# Designing a minibinder against a Bacteroidota response regulator domain

The target is a response regulatory domain-containing protein from Bacteroidota, and the sequence used here may be just one domain of it.

Target: MKKILIVDDEPNIVMSLEYTFKKNNFEVFIARDGQEALDILKNQLPDIIILDVMMPMVDGYSTLEQIKQEPRLENCKVIFLSAKNKEKDIEKGLSLGANLYITKPFSLKKLVEQAQELLN

Starting binder, 63 residues: PMSPAEMIAALKGKDLNEIISRLQGMSRARLEELLERLKKSPPDPPSDNVQIAVEMELYIRSQ

Predicted starting complex, target first:
Amino acid sequence: MKKILIVDDEPNIVMSLEYTFKKNNFEVFIARDGQEALDILKNQLPDIIILDVMMPMVDGYSTLEQIKQEPRLENCKVIFLSAKNKEKDIEKGLSLGANLYITKPFSLKKLVEQAQELLN
Amino acid sequence: PMSPAEMIAALKGKDLNEIISRLQGMSRARLEELLERLKKSPPDPPSDNVQIAVEMELYIRSQ
């Protein structure tokens, strides 16, 4: 069973992602901010992380930078999911090592398919 | 009152937050009507989020 960590502070987004990924046979972990995500990652090795860029306190870019400093997380795939849709925002996310950058609004079905493709 | 088809059309392409908020205000009977219509239609990418959101809302209410 594949493991996914969802990092987002919007309740409806988290709820819909959790529902959809569980229906697609993922074990789902949830963090509401970057610090909670890093705390979960101390004890969990998800196959993929969905990471919102615009979070209070520790944003998604900072969170990814910290993830990339951990050798044991080097194989985790990262998808940014963000309302920031300018070319420079996308380029920044990818340059930090994200495997995909998906802008809001987004398709739940397409997101699951893209996540599955990254893990294939 | 809007038909299931008109309601689905009104929800297509909207942000997930808007879709979910609108469905939370609907009766179970209305949600079941929408789901039956969505299941009978050919796959339609703009309505996929709507179908998932309807399924999710019914699931949550059954918990």
């Amino acid at each position: 069973m594949k493991k996914i960590l969802i990092v987002d502070d919007e309740p409806n987004i988290v709820m819909s992602l959790e529902y959809t990924f569980k229906k697609n046979n993922f074990e789902v972990f949830i963090a509401r901010d970057g610090q909670e995500a890093l705390d979960i990652l101390k004890n969990q090795l998800p196959d993929i992380i969905i990471l919102d860029v615009m979070m209070p306190m520790v944003d998604g870019y900072s969170t990814l930078e910290q993830i990339k400093q951990e050798p044991r997380l080097e194989n985790c795939k990262v998808i940014f999911l963000s309302a920031k849709n300018k070319e420079k925002d996308i380029e920044k996310g990818l340059s930090l090592g994200a495997n995909l950058y998906i802008t809001k609004p987004f398709s739940l079905k397409k997101l699951v398919e893209q996540a599955q493709e990254l893990l294939n | 009152p809007m038909s299931p088809a008109e309601m689905i059309a009104a929800l297509k392409g909207k942000d997930l937050n808007e879709i979910i908020s609108r469905l939370q205000g609907m009766s179970r009977a209305r949600l079941e009507e929408l789901l039956e219509r969505l299941k009978k239609s050919p796959p339609d990418p703009p309505s996929d989020n709507v179908q998932i959101a309807v399924e999710m809302e019914l699931y949550i209410r059954s918990q």

The site spans a target helix carrying N12, I13, M15, S16, Y19 and K23, the nearby E10, and the stretch from P105 to K109, where a loop enters another helix. The binder faces it with helices 2 and 4.

Every structure and every effect on binding described here is computed by a model, not measured. Swaps are always in the binder, and each mutant is compared with its parent, the best design up to that point.

## Helix 4 along the target's Y19 and L108

The first mutant is E55→Y, replacing a glutamate that rests against the target's Y19. The predicted effect on binding is a reduction, so the parent stays. The new tyrosine only grazes Y19. Two rings might seem natural partners, but this one apparently cannot stack well, and it gives up a negative charge near the target's K23.

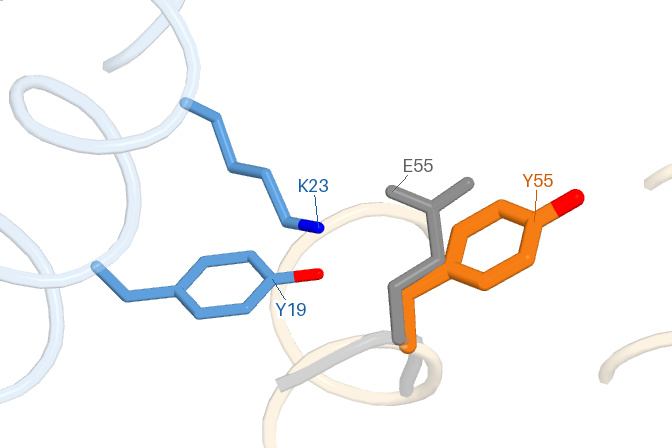
E55→Y beside the target's Y19 and K23, with the old side chain gray, the new one orange and target residues blue. Here and below, any dashes link polar atoms that lie close in one sampled model; the discussion ignores those that don't recur across predictions.

Next come D15→L, D48→M, N49→R and I52→A together. The two aspartates just brush the target's P105 and K109, respectively. N49 hydrogen-bonds to the backbone of the target's F106 and L108 and lies against L108, while I52 touches the target's Y19 and L108. The modelled hold on the target loosens greatly, and the mutant has no reliable placement. Losing N49's bonds or I52's nonpolar bulk could explain this, but the four swaps cannot be separated.

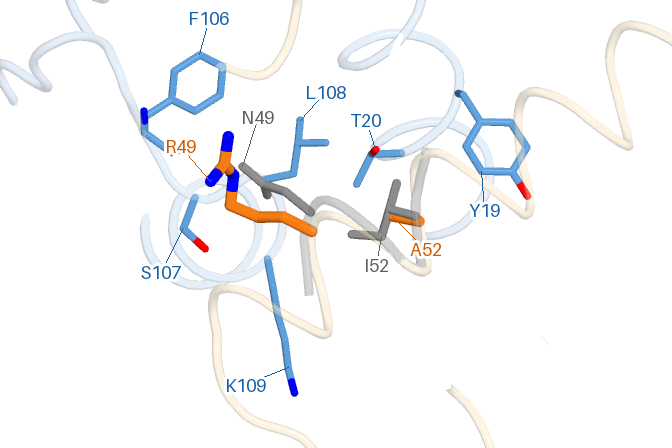
I52→A and N49→R laid onto the parent's pose, near the target's Y19, F106 and L108.

## Helix 2 against the target's N12 and I13

I20→L alters a residue that sits against the target's N12. This swap is predicted to make the binder bind much worse. Leucine still touches N12, so the contacts do not explain the drop. Shape may matter: isoleucine branches at its first side-chain carbon, the β carbon, whereas leucine branches one carbon farther out.

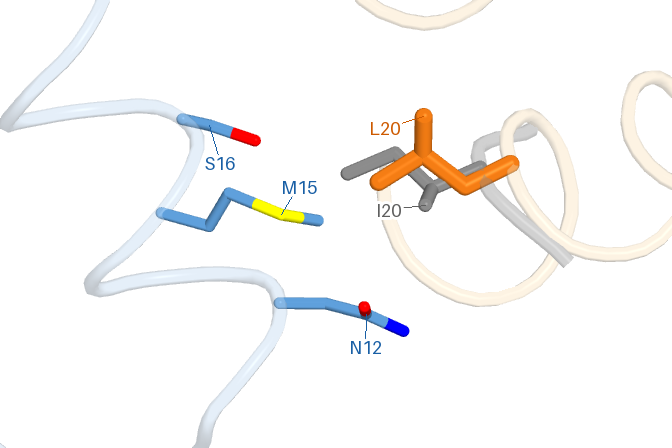
I20→L with the target's N12, M15 and S16.

L16→F puts a ring in place of a leucine that contacts the target's I13 and L108. The computed effect on binding is a large reduction. Phenylalanine keeps both contacts and adds the target's F106, but the binder's N17 loses its hydrogen bond to the target's E10 and now leans on N12. The ring probably needs more room than is available and disturbs its neighbor. Touching more residues need not mean fitting better.

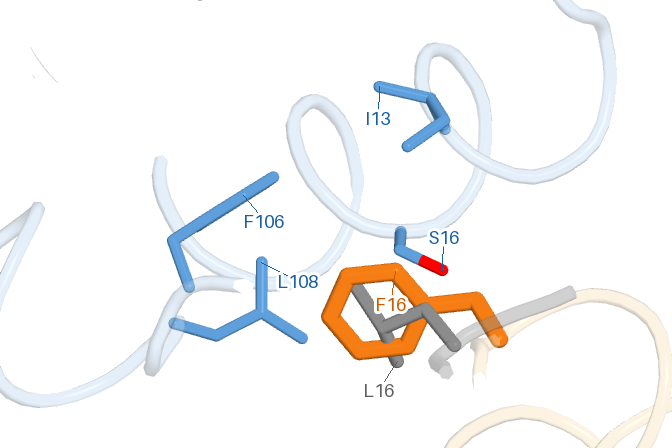
L16→F among the target's I13, S16, F106 and L108.

## The middle of helix 4 and its flanks

A53→L enlarges an alanine that has no consistent contact with the target. With this swap, the predicted hold tightens, and the mutant becomes the parent. L53 reaches the target's L108, and the binder's I20 gains contact with the target's M15. Leucine likely fills a gap that alanine left open, burying more nonpolar surface.

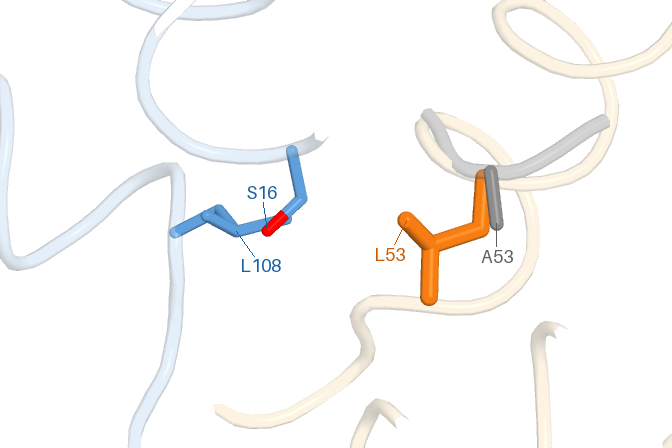
A53→L near the target's S16 and L108.

The next mutant combines G13→A, N49→H, E55→D and M56→Y. G13 is a loop residue with no lasting target contact, and N49 bonds to the target backbone. In this parent, E55 forms a salt bridge with the target's K23, while M56 lies across its M15, S16 and Y19. The set is expected to make binding far worse, and the model finds no convincing arrangement. Histidine may miss the backbone bonds, aspartate may fall short of the lysine, or tyrosine may crowd the target helix. None is tested alone here.

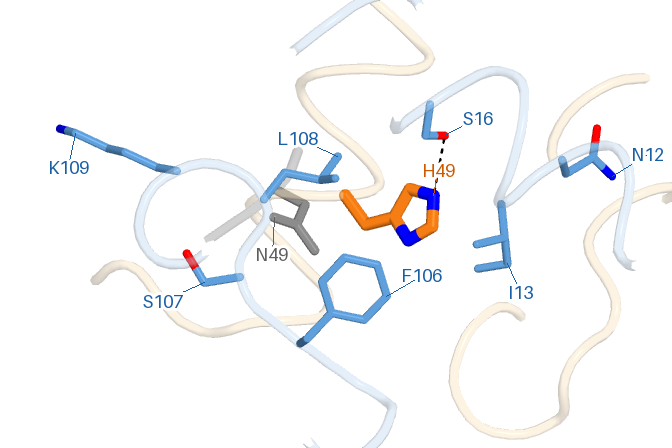
N49→H beside the target's F106, S107 and L108.

E55→W replaces the salt-bridging glutamate on its own. Judged against the parent, the predicted effect is a reduction in binding. Tryptophan makes only glancing contact with the target's Y19, and the bridge is gone, although the binder's D48 now meets the target's K109. As with tyrosine, a ring seems a poor trade for an acid at this position.

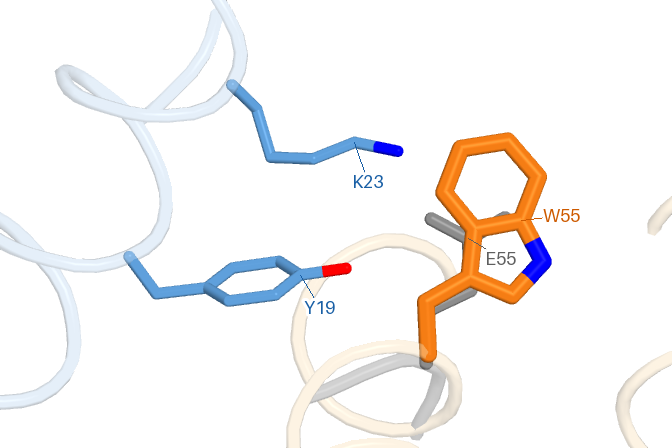
E55→W with the target's Y19 and K23.

P46→D, N49→L, I52→V and L53→I arrive together. P46 makes a backbone hydrogen bond to the target's S107, and N49 bonds to the backbone alongside. I52 touches the target's Y19, L108 and K109, and L53 touches its L108. The computed hold loosens sharply, with no trustworthy bound position. Leucine is close to asparagine in size but has no side-chain group for hydrogen bonding. That is one plausible cause, as is the reshaping of two nonpolar contacts.

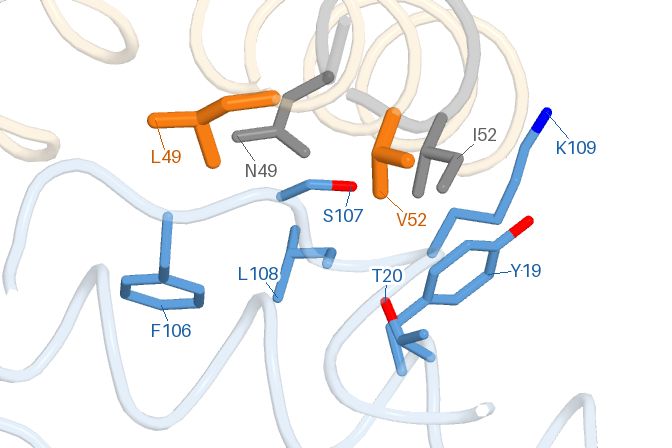
I52→V and N49→L near the target's Y19, F106, S107 and L108.

## Both helices, from the target's E10 to its S107

Another mutant carries L16→I, N17→S, I20→V and I60→V. In the parent, L16 touches the target's I13 and F106, and N17 hydrogen-bonds to its E10 and N12. I20 meets the target's N12 and M15, and I60 also meets M15. The mutant is predicted to bind about as well as the parent, which stays.

I16 adds the target's L108, S17 keeps only a backbone hydrogen bond to N12, and both valines lose M15. Gains and losses may cancel. Valine shares isoleucine's β branch, which may be why position 20 accepts it here when leucine fared so poorly.

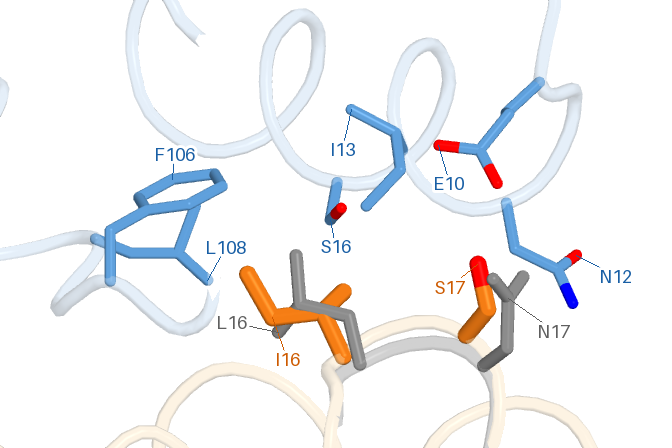
L16→I and N17→S with the target's E10, N12, I13, F106 and L108.

I20→K, P46→F, N49→Y and E55→F follow. The old residues supply, in order, contact with the target's N12 and M15, the bond to its S107, the bonds to its F106 and L108 backbone, and the bridge to its K23. The modelled effect on binding is a large reduction, and the binder cannot be placed with confidence. A charge in a packed position and three new rings offer several possible causes, none isolated.

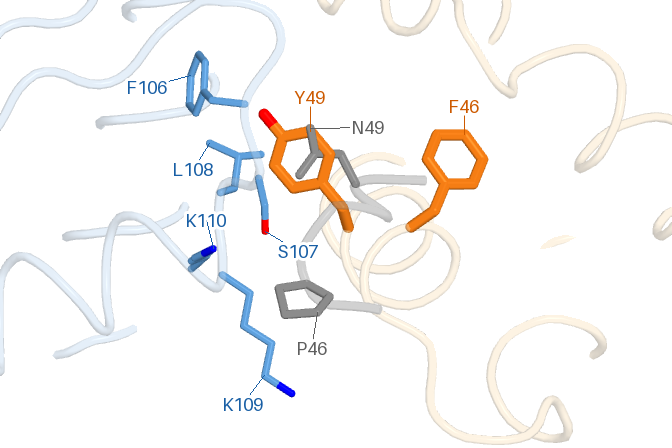
N49→Y and P46→F laid onto the parent's pose, beside the target's F106, S107, L108 and K109.

The next set is L16→V, Q24→R, P46→A and E57→M. L16 rests on the target's I13 and F106, Q24 skims its M15, P46 bonds to its S107, and E57 has no regular partner on the target. With these swaps the predicted hold tightens, and all four pass into the new parent.

V16 touches the target's I13, F106 and L108, and R24 hydrogen-bonds to its N12. Neither A46 nor M57 makes steady contact, so the S107 bond appears dispensable. A compact valine may settle more easily here, and arginine's length lets it reach a polar partner, but no single swap can claim the gain.

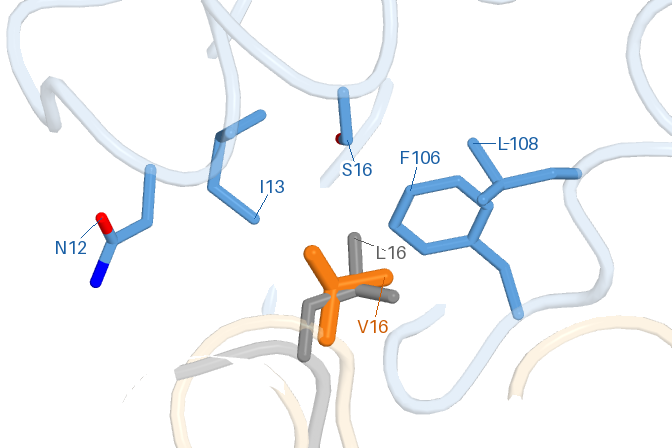
L16→V among the target's N12, I13, F106 and L108.

N17→V, D48→E, L53→F and Y59→M are made together. N17 bonds to the target's E10 and N12, D48 barely reaches its K109, L53 lies on its L108, and Y59 lies on its Y19. These swaps are predicted to make the binder bind far worse, leaving no dependable pose. Valine's side chain cannot hydrogen-bond, phenylalanine may overfill the space by L108, and methionine removes a contact between rings. Any of these could contribute.

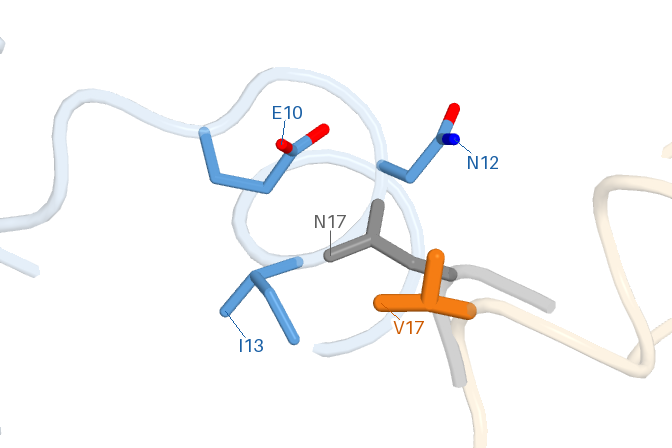
N17→V near the target's E10, N12 and I13.

N17→S, now alone, shortens the residue that bonds to the target's E10 and N12. Its computed effect on binding is neutral, and the parent keeps asparagine. Serine bonds to both partners and adds a backbone hydrogen bond to N12. Its hydroxyl can apparently stand in for the amide, although the E10 bond was absent in the earlier combined mutant.

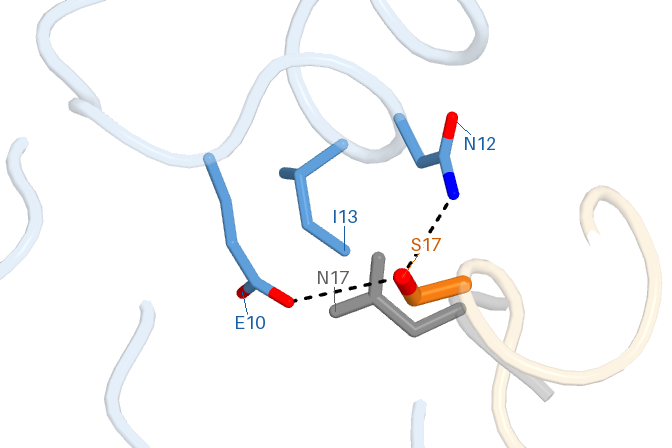
N17→S with the target's E10, N12 and I13.

## The binder's surface outside the site

A5→G removes a methyl group from helix 1, at a position with no steady target contact. The predicted hold is essentially unchanged, so the parent stays. Glycine makes no contact either. It generally destabilizes helices, but no cost shows in this comparison.

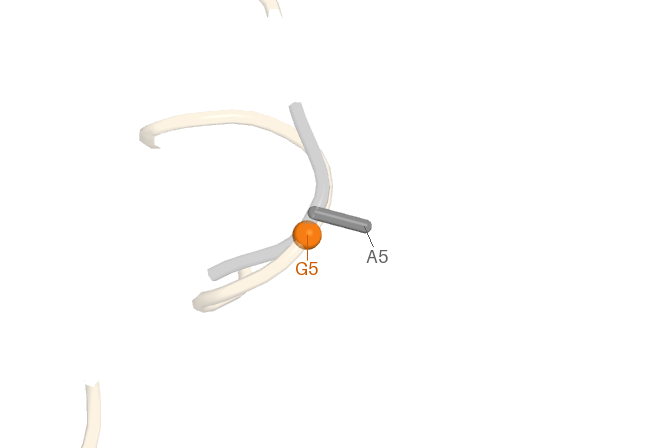
A5→G, with no target residue close enough to draw.

G13→A adds a methyl group to a loop residue that does not engage the target. The binder is expected to bind no differently, and the swap is not kept. Alanine also stays clear of the target. This suggests that the earlier four-swap mutant containing G13→A suffered from its helix 4 changes, though its parent was different.

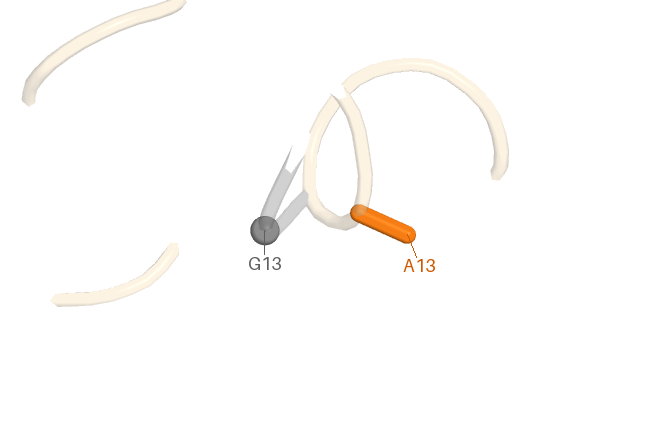
G13→A, with no target residue near enough to show.

R30→E reverses a charge on helix 3, at a residue without sustained target contact. Judged against the parent, the modelled effect is neutral, and arginine stays. E30 finds no target partner, probably because it is too far away. The binder's V16 loses contact with the target's L108, with no evident cause or cost.

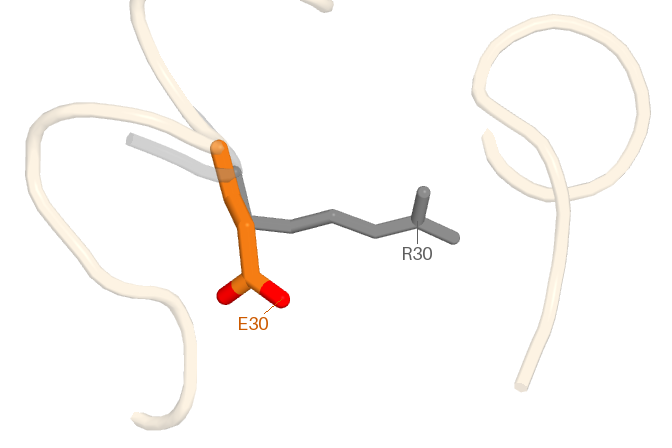
R30→E, with no target residue within drawing range.

## What this target wants from a binder

The best design carries L16→V, Q24→R, P46→A, A53→L and E57→M. It is predicted to bind far better than the starting binder, with a confidently modelled interface.

Final binder: PMSPAEMIAALKGKDVNEIISRLRGMSRARLEELLERLKKSPPDPASDNVQILVEMMLYIRSQ

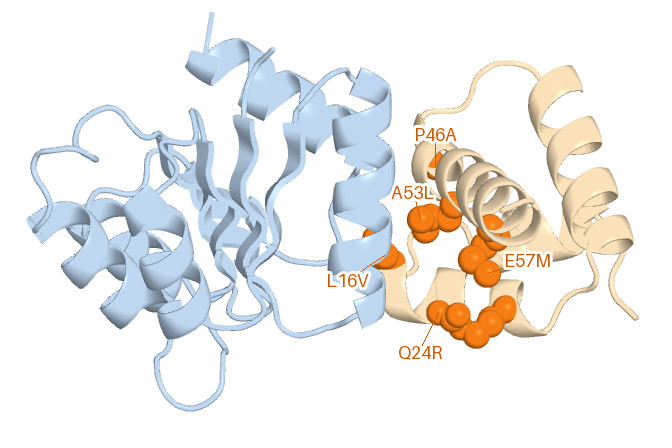
The final complex, with the target pale blue, the binder pale orange and side chains that differ from the start as orange spheres.

On helix 2, the predictions favor compact aliphatic side chains with polar residues alongside. Position 16 suits valine or a similar residue against the target's I13, F106 and L108. Position 20 suits a β-branched residue, with isoleucine reaching both N12 and M15 on the target. Asparagine or serine at 17 can bond to the target's E10 and N12, and arginine at 24 offers N12 another partner.

On helix 4, they favor leucine at 53 against the target's L108 and glutamate at 55 opposite its K23. The binder's I52, M56, Y59 and I60 cover the nonpolar surface from the target's L108 across Y19 to M15, though none was changed alone. N49 looks worth preserving for its bonds to the target backbone: every mutant replacing it lost a reliable pose, although each had other swaps too.

The predictions argue against phenylalanine at 16, leucine at 20 and large rings at 55, while the swaps tried at 5, 13 and 30 make little difference. Overall, they favor closely fitted nonpolar side chains, bordered by polar groups that reach a specific partner.